Designing an antibody Fv against a Mesorhizobium DUF982 domain-containing protein

Target sequence: MTDRKSFDSPVKLQVGGDKTLRTVKSVEGACEVLIDWPHARRGPFYQSAREVVEAAIAGTATPQQAREAFAALAAHAGVIVDE

Starting Fv: VH: EVQLVQSGPELKKPGASVKVSCKASGYTFTTGIINWVRQAPGQGLEWMGWILVRLGITTYADDFKGRFVFSLDTSVSTAYLQISSLKAEDTAVYYCERMGSSDNWGQGTLVTVSS VL: DIQVTQSPSSLSASVGDRVTITCITSTDVGGEFNWYQQKPGKVPKLLISGGTNLRPGVPSRFSGSGSGTDFTLTISSLQPEDVATYYCLQLGGYTFTFGQGTKVEIK

A model of the two together, with the target as the first chain:
């Protein structure tokens, strides 16, 4: 990940077992969170987020599309921090 | 604004087939998943399965494996539910639901299967 | 498929009462859990996602709690417009499962 593609607004979420607050501002930041996503929680929202984030890295999706997919994953996983 | 508009009610005989459409607008159709949900008269909601729109990957609940097929036409932002070999117990309202950054439901399609 | 047990199947309460509805899953679903409201003759409406996240436009008297296998929807002060059937949905597996529903009525 040598190139950052910025979200129009950050996604705040709790990550890891210690529930560390992470503020994700870019496609690269989302990719970093997805690499460590728990294997037991890799359902359709994870699959969607991973695919759109990879497409955004490749330039075939927009950063805002990646943000939407990543935020949906965080919200439905119960780890999103509102605002 | 996100909208899901479903095709109109269907009256069918046992053994026929039906194809319900769900046309999406107001968002990028390839973002999120589409659930199909059944509600028989006077009964609760039944999750039938989802389709991951971007990849075309489908998953069906055990009770809906076989006669129920989800499909897409991304050129017109439309999801489809096809039910073959219709039975009387298939009589229900069928909903499409988009799960993404927002949650949006179609208005429902009543399918009635009667001799 | 993951089983979901929702209780009670129905309840009747007075305006202003605190109402709780419980769903228990057969397997740990983490925080992947939704609550829906369906008023008579209407399409379902998402109230709470992620077990606890109140959706925009949903009154603050609604709240969700729990994680893992035990989830609760609470209405802190029941209002006449809350007459509806409430459903939970687990989405922690590859397949999803609705609870059986709880019909809420006013005495």
């Amino acid at each position: 990940m040598t190139d950052r593609k910025s979200f129009d607004s950050p996604v705040k979420l709790q990550v890891g077992g210690d529930k560390t607050l992470r503020t994700v501002k870019s496609v690269e930041g989302a990719c970093e969170v997805l690499i460590d996503w728990p294997h037991a929680r890799r359902g359709p929202f994870y699959q969607s987020a991973r695919e759109v984030v990879e497409a955004a890295i490749a330039g075939t999706a927009t950063p805002q599309q990646a943000r939407e997919a990543f935020a949906a994953l965080a919200a439905h996983a119960g780890v999103i921090v509102d605002e | 604004e996100v909208q899901l508009v479903q095709s109109g009610p269907e009256l069918k005989k046992p053994g026929a087939s039906v194809k319900v459409s769900c046309k999406a607008s107001g968002y990028t159709f390839t973002t999120g998943i589409i659930n199909w949900v059944r509600q028989a008269p006077g009964q609760g909601l039944e999750w039938m399965g989802w389709i991951l729109v971007r990849l075309g990957i489908t998953t069906y609940a055990d009770d809906f494996k076989g006669r129920f097929v989800f499909s897409l036409d991304t050129s017109v932002s439309t999801a489809y539910l096809q039910i073959s070999s219709l039975k009387a117990e298939d009589t229900a309202v069928y909903y499409c639901e988009r799960m993404g950054s927002s949650d949006n439901w179609g208005q429902g399609t009543l399918v009635t299967v009667s001799s | 498929d993951i089983q979901v047990t929702q209780s009670p199947s129905s309840l009747s309460a007075s305006v202003g009462d605190r109402v709780t509805i419980t769903c228990i899953t057969s397997t740990d679903v983490g925080g992947e859990f939704n609550w829906y409201q369906q008023k008579p003759g209407k399409v379902p409406k998402l109230l709470i996602s992620g077990g606890t996240n109140l959706r925009p436009g949903v009154p603050s008297r609604f709240s969700g709690s729990g994680s893992g296998t035990d989830f609760t929807l609470t209405i802190s002060s029941l209002q006449p417009e809350d007459v509806a059937t409430y459903y939970c949905l687990q989405l922690g597996g590859y397949t999803f499962t609705f609870g059986q529903g709880t019909k809420v009525e006013i005495k």

Numbering is sequential along each chain. Binder residues are marked VH or VL, and unmarked residues belong to the target. The site is mostly helical. VH covers P44 and F45, runs along Q47, S48 and E51, and pairs with acidic E68. VL holds the loop residue R41, and both chains meet H76. All structures and binding effects here are computed rather than measured, and may be mistaken. Each mutant is built on, and compared with, the best design so far, called the reference.

1. Q: VH I57 grazes Q47, VH M99 rests on F45, and VL L91 lies against F45 and H76. Should we expect VH I57S/M99Y with VL L91Q to leave binding intact, or change it? A: Change it, much for the worse, in the prediction. VH S57 loses contact, VH Y99 spreads over F45, A75 and H76, and VL Q91 hydrogen-bonds to H76 but leaves F45. Added bulk and polarity may suit this aromatic patch poorly.

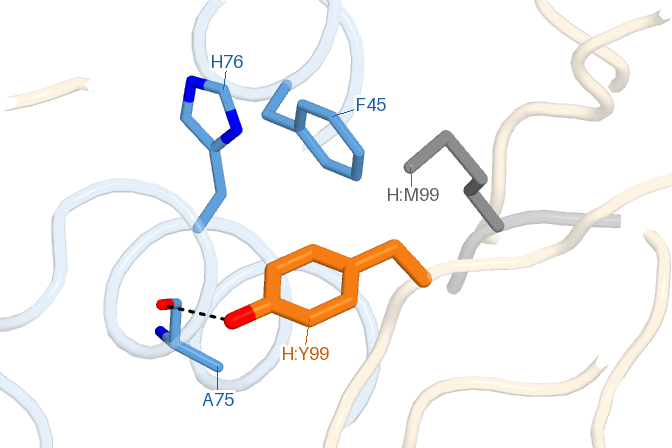
VH M99Y beside F45, A75 and H76, with the old side chain gray, the new one orange and target residues blue. Dashes in these pictures mark polar contacts in a single prediction; the description keeps to bonds found in a majority of the models.

2. Q: VH L55 touches E51, VH R98 forms a salt bridge with E68, and VL N53 hydrogen-bonds to the A75 backbone. Does VH L55F/R98K with VL N53T improve binding? A: No, predicted binding worsens. Both VH replacements keep their partners, while VL T53 only brushes I80 and E83. The lost hydrogen bond may contribute.

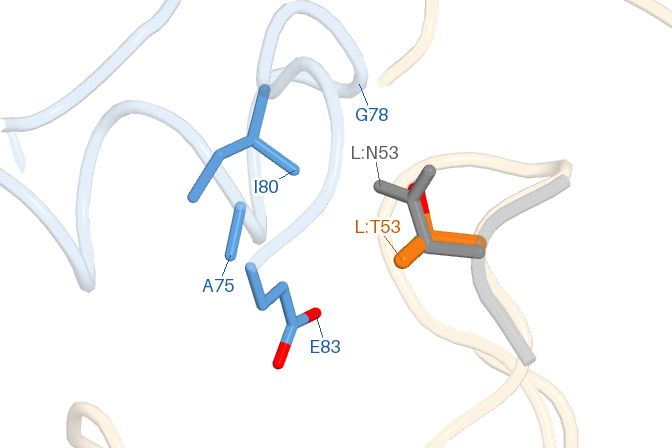
VL N53T with A75, I80 and E83.

3. Q: VH R54 lies against E51, and VL N53 bonds to the A75 backbone. Does VH R54F with VL N53R help, hurt or do neither? A: It helps predicted binding, and this becomes the reference. VH F54 covers E51, V52, A55 and A61, while VL R53 meets I80 and forms a salt bridge with D82. Both a ring on nonpolar surface and a new charge pair plausibly help, though their shares are unknown.

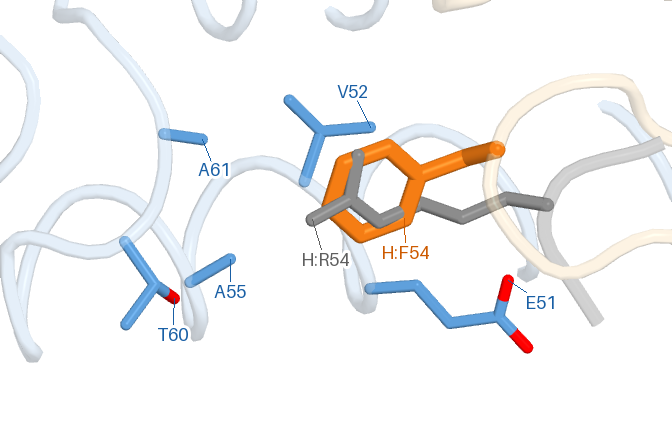
VH R54F with E51, V52, A55 and A61.

4. Q: VH M99 sits on F45, and VL E32 pairs with R41. Will the target be bound less tightly after VH M99R with VL E32W? A: Yes, far less tightly, as modelled. No reliable bound arrangement emerges, so contacts cannot explain it. Burying a charge beside F45 or replacing a salt bridge with a bulky ring could be responsible.

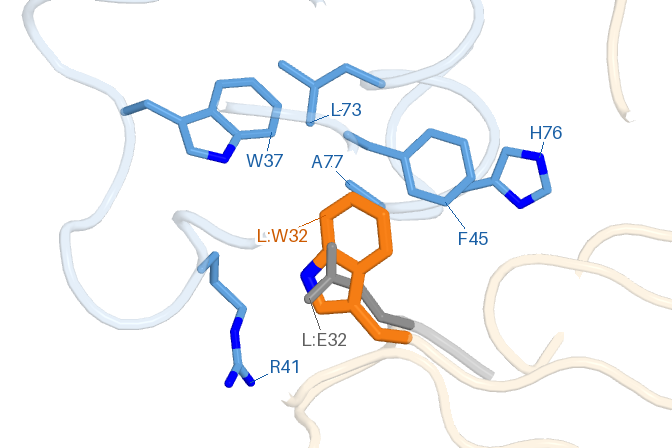
VL E32W laid onto the reference pose, with W37, R41, F45 and H76.

5. Q: VH F54 covers E51, V52, A55 and A61, and VH L55 adjoins E51. Should VH F54W/L55F preserve binding, or change it? A: The computed change is for the worse. VH W54 keeps the nonpolar partners but leaves E51, which VH F55 still touches. The larger rings may fit awkwardly together.

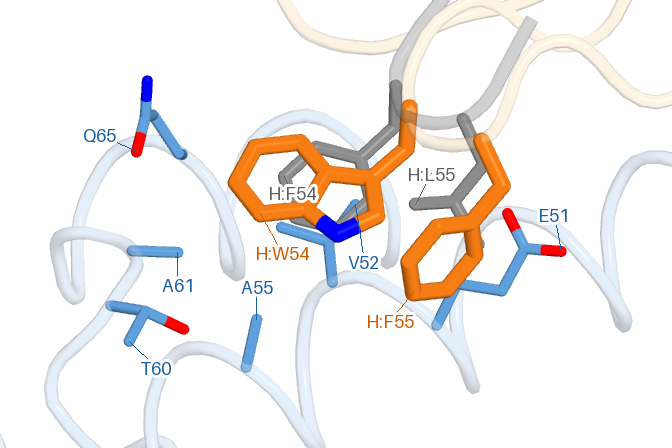
VH F54W/L55F with E51, V52, A55 and A61.

6. Q: VH T31 touches V52, part of the patch under VH F54. Does VH T31V/F54G improve binding? A: No, binding is predicted to weaken. VH V31 meets V52 and E68, but VH G54 makes no lasting contact. Uncovering the nonpolar patch is the likely cost.

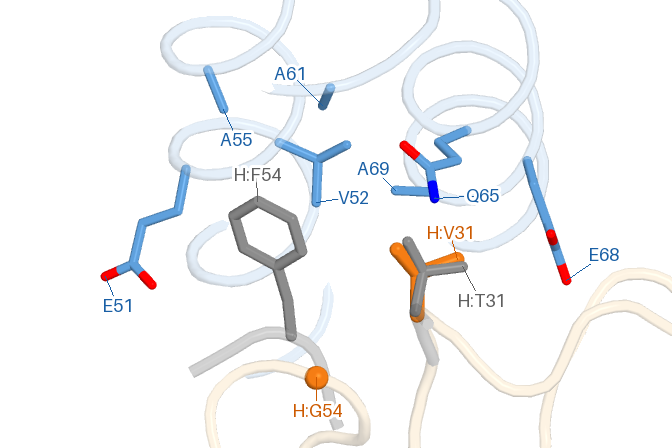
VH T31V/F54G with V52, A55, A61 and E68.

7. Q: VH I57 skims Q47 and E51, and VL T52 has no stable target partner. How would you rate VH I57E with VL T52S: helpful, harmful or neutral? A: Helpful, by prediction, and both enter the reference. VL S52 also lacks a partner, and VH E57 sits near E51, where like charges should repel. These contacts do not explain the gain.

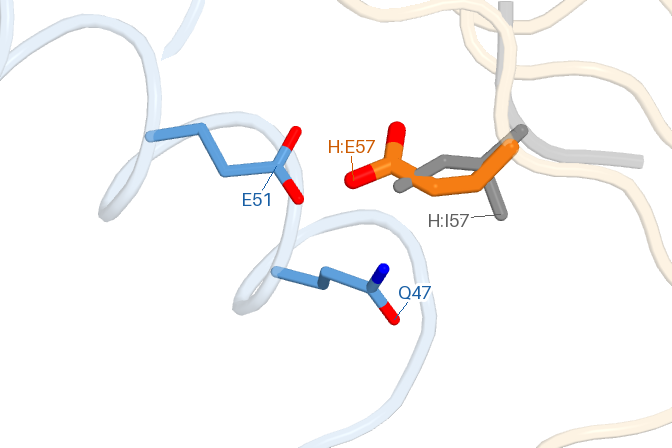
VH I57E with Q47 and E51.

8. Q: VL V29 grazes R41, VL R53 engages I80 and D82, and VL Y94 rests on G43 and hydrogen-bonds to Q47. Will VL V29G/R53M/Y94F loosen binding? A: Yes, the modelled hold is looser. VL G29 brushes A40, VL M53 lies along A75, G78 and I80, and VL F94 touches G43, P44 and Q47. The new packing may not repay the loss of the D82 salt bridge and the Q47 hydrogen bond.

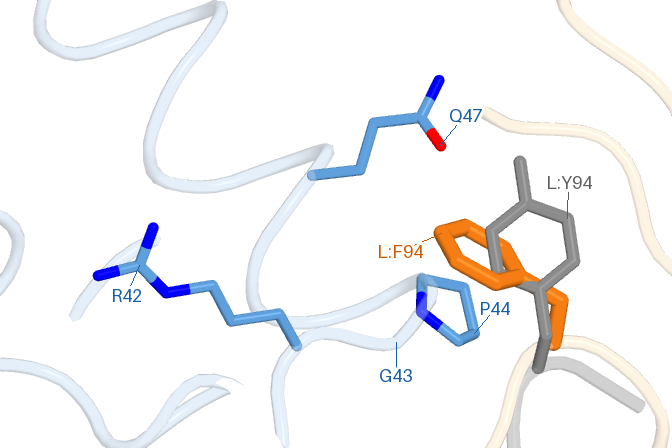
VL Y94F with R42, G43, P44 and Q47.

9. Q: VH Y27 skims E68, VH R98 pairs with it, and VL Y94 contacts G43 and Q47. Should we expect VH Y27L/R98S with VL Y94F to leave binding intact, or change it? A: Predicted binding stays about the same, and the reference stands. VH L27 and VH S98 let go of the target, and VL F94 covers G43 and P44. New contacts from VH S101 to E68 and VH D103 to H76 may compensate. Neither the E68 salt bridge nor the VL Y94 hydroxyl appears essential.

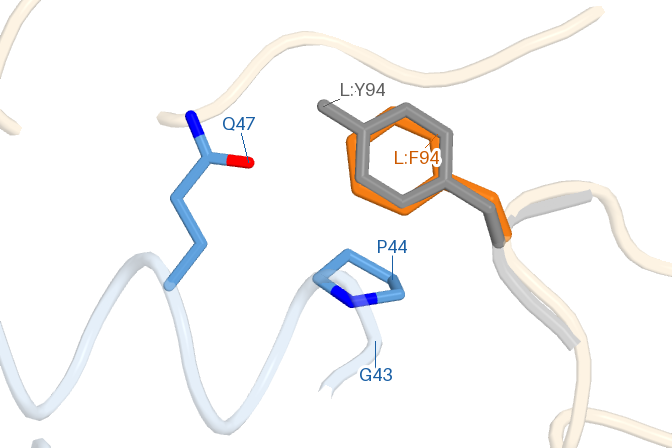
VL Y94F with G43, P44 and Q47.

10. Q: VH L55 touches E51, VL E32 pairs with R41 and meets A77, and VL L91 contacts F45 and H76. Does VH L55Y with VL E32Y/L91T improve binding? A: Yes, in the prediction, making this the reference. VL Y32 hydrogen-bonds to W37 and the R41 backbone while nestling against R41, H76 and A77. VH Y55 stays on E51, and VL T91 only grazes F45 and H76. The ring and hydroxyl of VL Y32 probably outweigh the lost salt bridge, perhaps with room made by the smaller VL T91, but no substitution is tested alone.

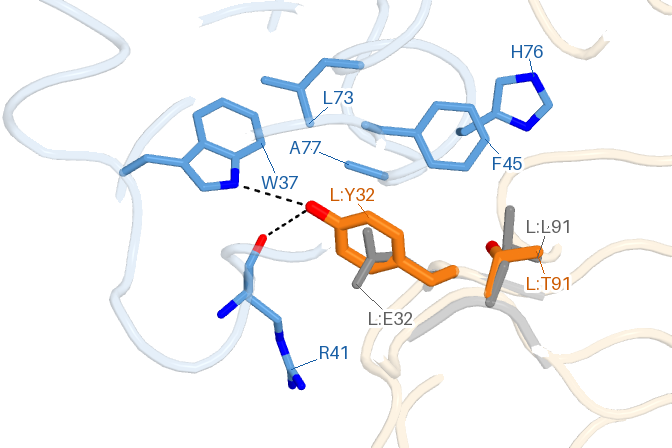
VL E32Y/L91T with W37, R41, F45, H76 and A77.

11. Q: VL V29 lightly touches R41, as VL T91 does F45 and H76. Does VL V29L/T91A help, hurt or do neither? A: It hurts computed binding. VL L29 brushes A40, VL A91 skims only F45, and the VL D28 backbone loses its hydrogen bond to R41. Residues with little direct contact may still position their neighbours.

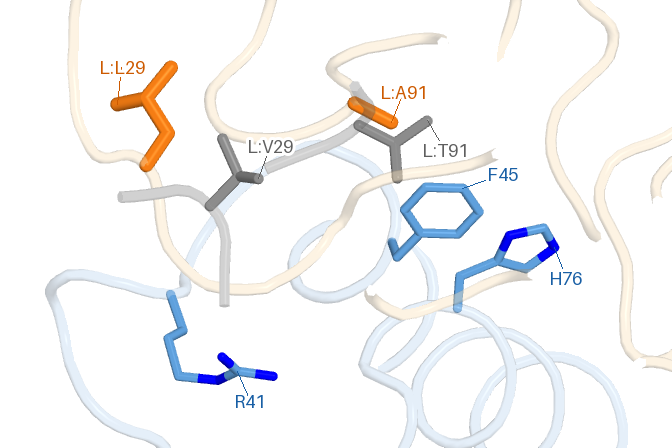
VL V29L/T91A with R41, F45 and H76.

12. Q: VH L52 rests on Q47, and VH F54 covers the patch around V52. Will the target be held less tightly after VH L52N/F54N? A: Yes, weaker binding is predicted. VH N52 gains a hydrogen bond to E51, but VH N54 scarcely reaches E51 and V52. A small amide seems a poor replacement for a ring on nonpolar surface.

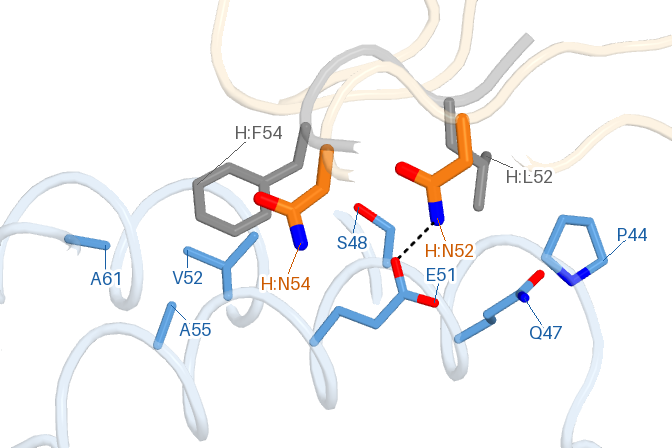
VH L52N/F54N with Q47, E51, V52 and A55.

13. Q: VH E57 now hydrogen-bonds to Q47, still close to E51, while VL F33 grazes H76 and VL G93 grazes P44. Should VH E57K with VL F33L/G93D preserve binding, or change it? A: Change it, for the worse, as modelled. VH K57 touches Q47 without the hydrogen bond, VL L33 loses contact, and VL D93 still skims P44. Any relief from repulsion is apparently outweighed by the lost bond or the VL substitutions.

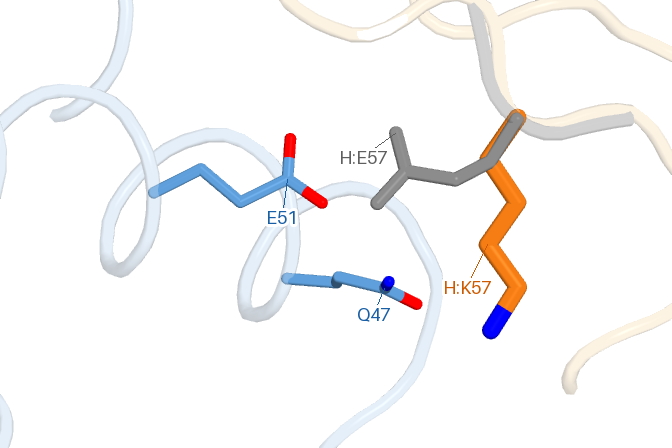
VH E57K with Q47 and E51.

14. Q: VH I33 sits on P44 and F45, and VH F54 spans E51, V52, A55 and A61. Does VH I33H/F54M improve binding? A: No, expected binding declines. VH H33 keeps both partners, but VH M54 misses A61, and VH backbone hydrogen bonds to H76 and E68 disappear. Poorer coverage of the patch, or a polar ring beside F45, could be the cause.

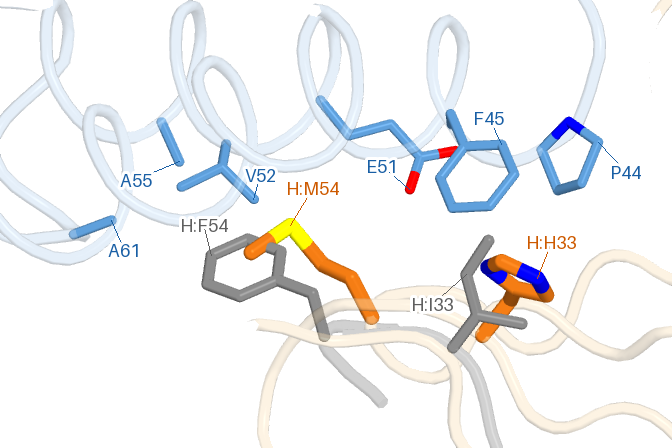
VH I33H/F54M with P44, F45, V52 and A61.

15. Q: VH L52 and VH E57 both contact Q47, and VL N34 brushes H76. Is VH L52V/E57R with VL N34D helpful, harmful or neutral? A: Harmful, by prediction. VH V52 shifts to P44 and S48, VH R57 still hydrogen-bonds to Q47, and VL D34 remains at the edge of H76. VH M99 and VH G100 both lose their hold on H76, so the damage may be indirect.

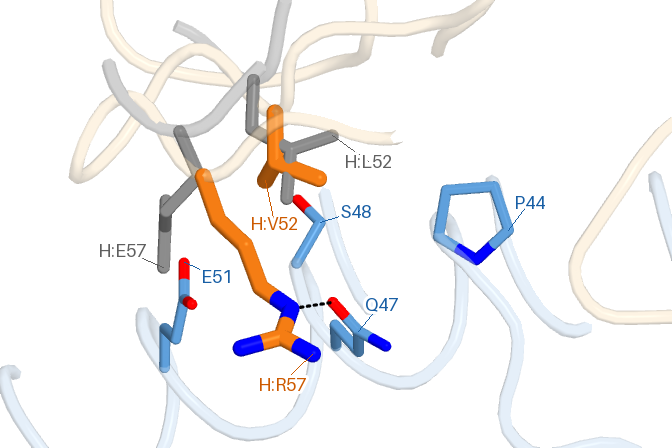
VH L52V/E57R with P44, Q47, S48 and E51.

16. Q: VH F54 covers the V52 patch, VH Y55 rests on E51, and VL R53 engages I80 and D82. Will VH F54Y/Y55I with VL R53K loosen binding? A: Yes, computed binding is weaker. VH Y54 keeps the same partners and VH I55 meets Q47 and E51, but VL K53 leaves I80 and hardly reaches D82. VL Y94 also loses its bond to Q47. Lysine's shorter reach may matter, although the VH substitutions could share the blame.

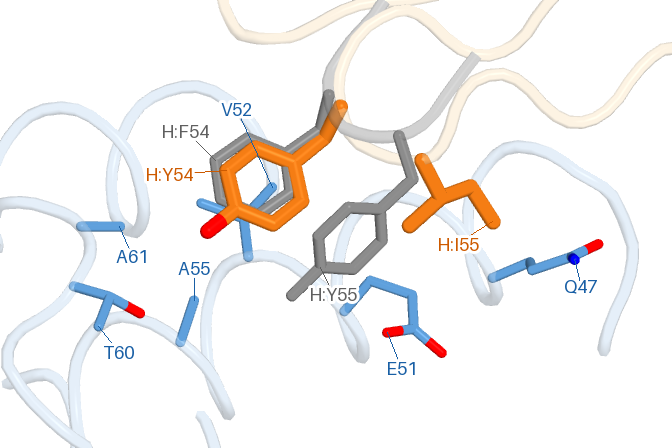
VH F54Y/Y55I with Q47, E51, V52 and A61.

The best design is mutant 10, predicted to bind far better than the start. It carries VH R54F/L55Y/I57E and VL E32Y/T52S/N53R/L91T.

Final Fv: VH: EVQLVQSGPELKKPGASVKVSCKASGYTFTTGIINWVRQAPGQGLEWMGWILVFYGETTYADDFKGRFVFSLDTSVSTAYLQISSLKAEDTAVYYCERMGSSDNWGQGTLVTVSS VL: DIQVTQSPSSLSASVGDRVTITCITSTDVGGYFNWYQQKPGKVPKLLISGGSRLRPGVPSRFSGSGSGTDFTLTISSLQPEDVATYYCLQTGGYTFTFGQGTKVEIK

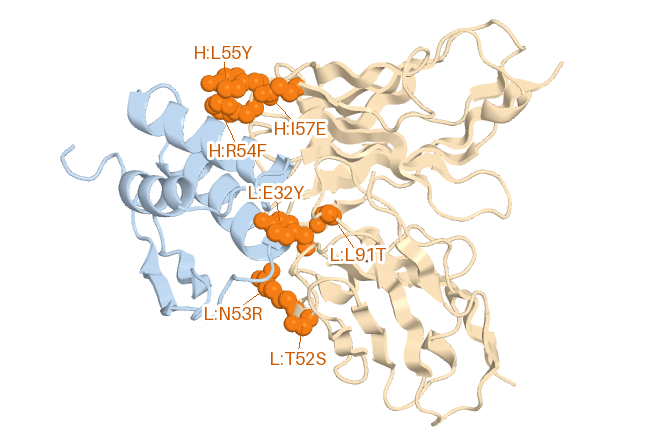
The final complex, with the target pale blue, the binder pale orange and side chains that differ from the start as orange spheres.

What does this target want from a binder? Every mutant combines substitutions, so preferences at single positions are inferences. The predictions favor phenylalanine at VH 54 over V52, A55 and A61, tyrosine at VL 32 among W37, R41, H76 and A77, and arginine at VL 53 reaching I80 and D82. They favor keeping a nonpolar centre, with VH I33, VH W50, VH M99 and VL F96 around P44 and F45. Supporting these are tyrosine at VH 55, glutamate at VH 57 and threonine at VL 91, along with hydrogen bonds from VL D28 to R41, VH G100 to H76 and VH S101 to E68. The VH R98 salt bridge looks replaceable.

The largest predicted losses come in mutants that put tyrosine or arginine at VH 99. The predictions also disfavor designs that shrink, enlarge or add polarity to VH F54, put a positive charge at VH 57, or replace VL V29 or VL R53. At this site, side-chain fit appears to be a better guide than charge pairing alone.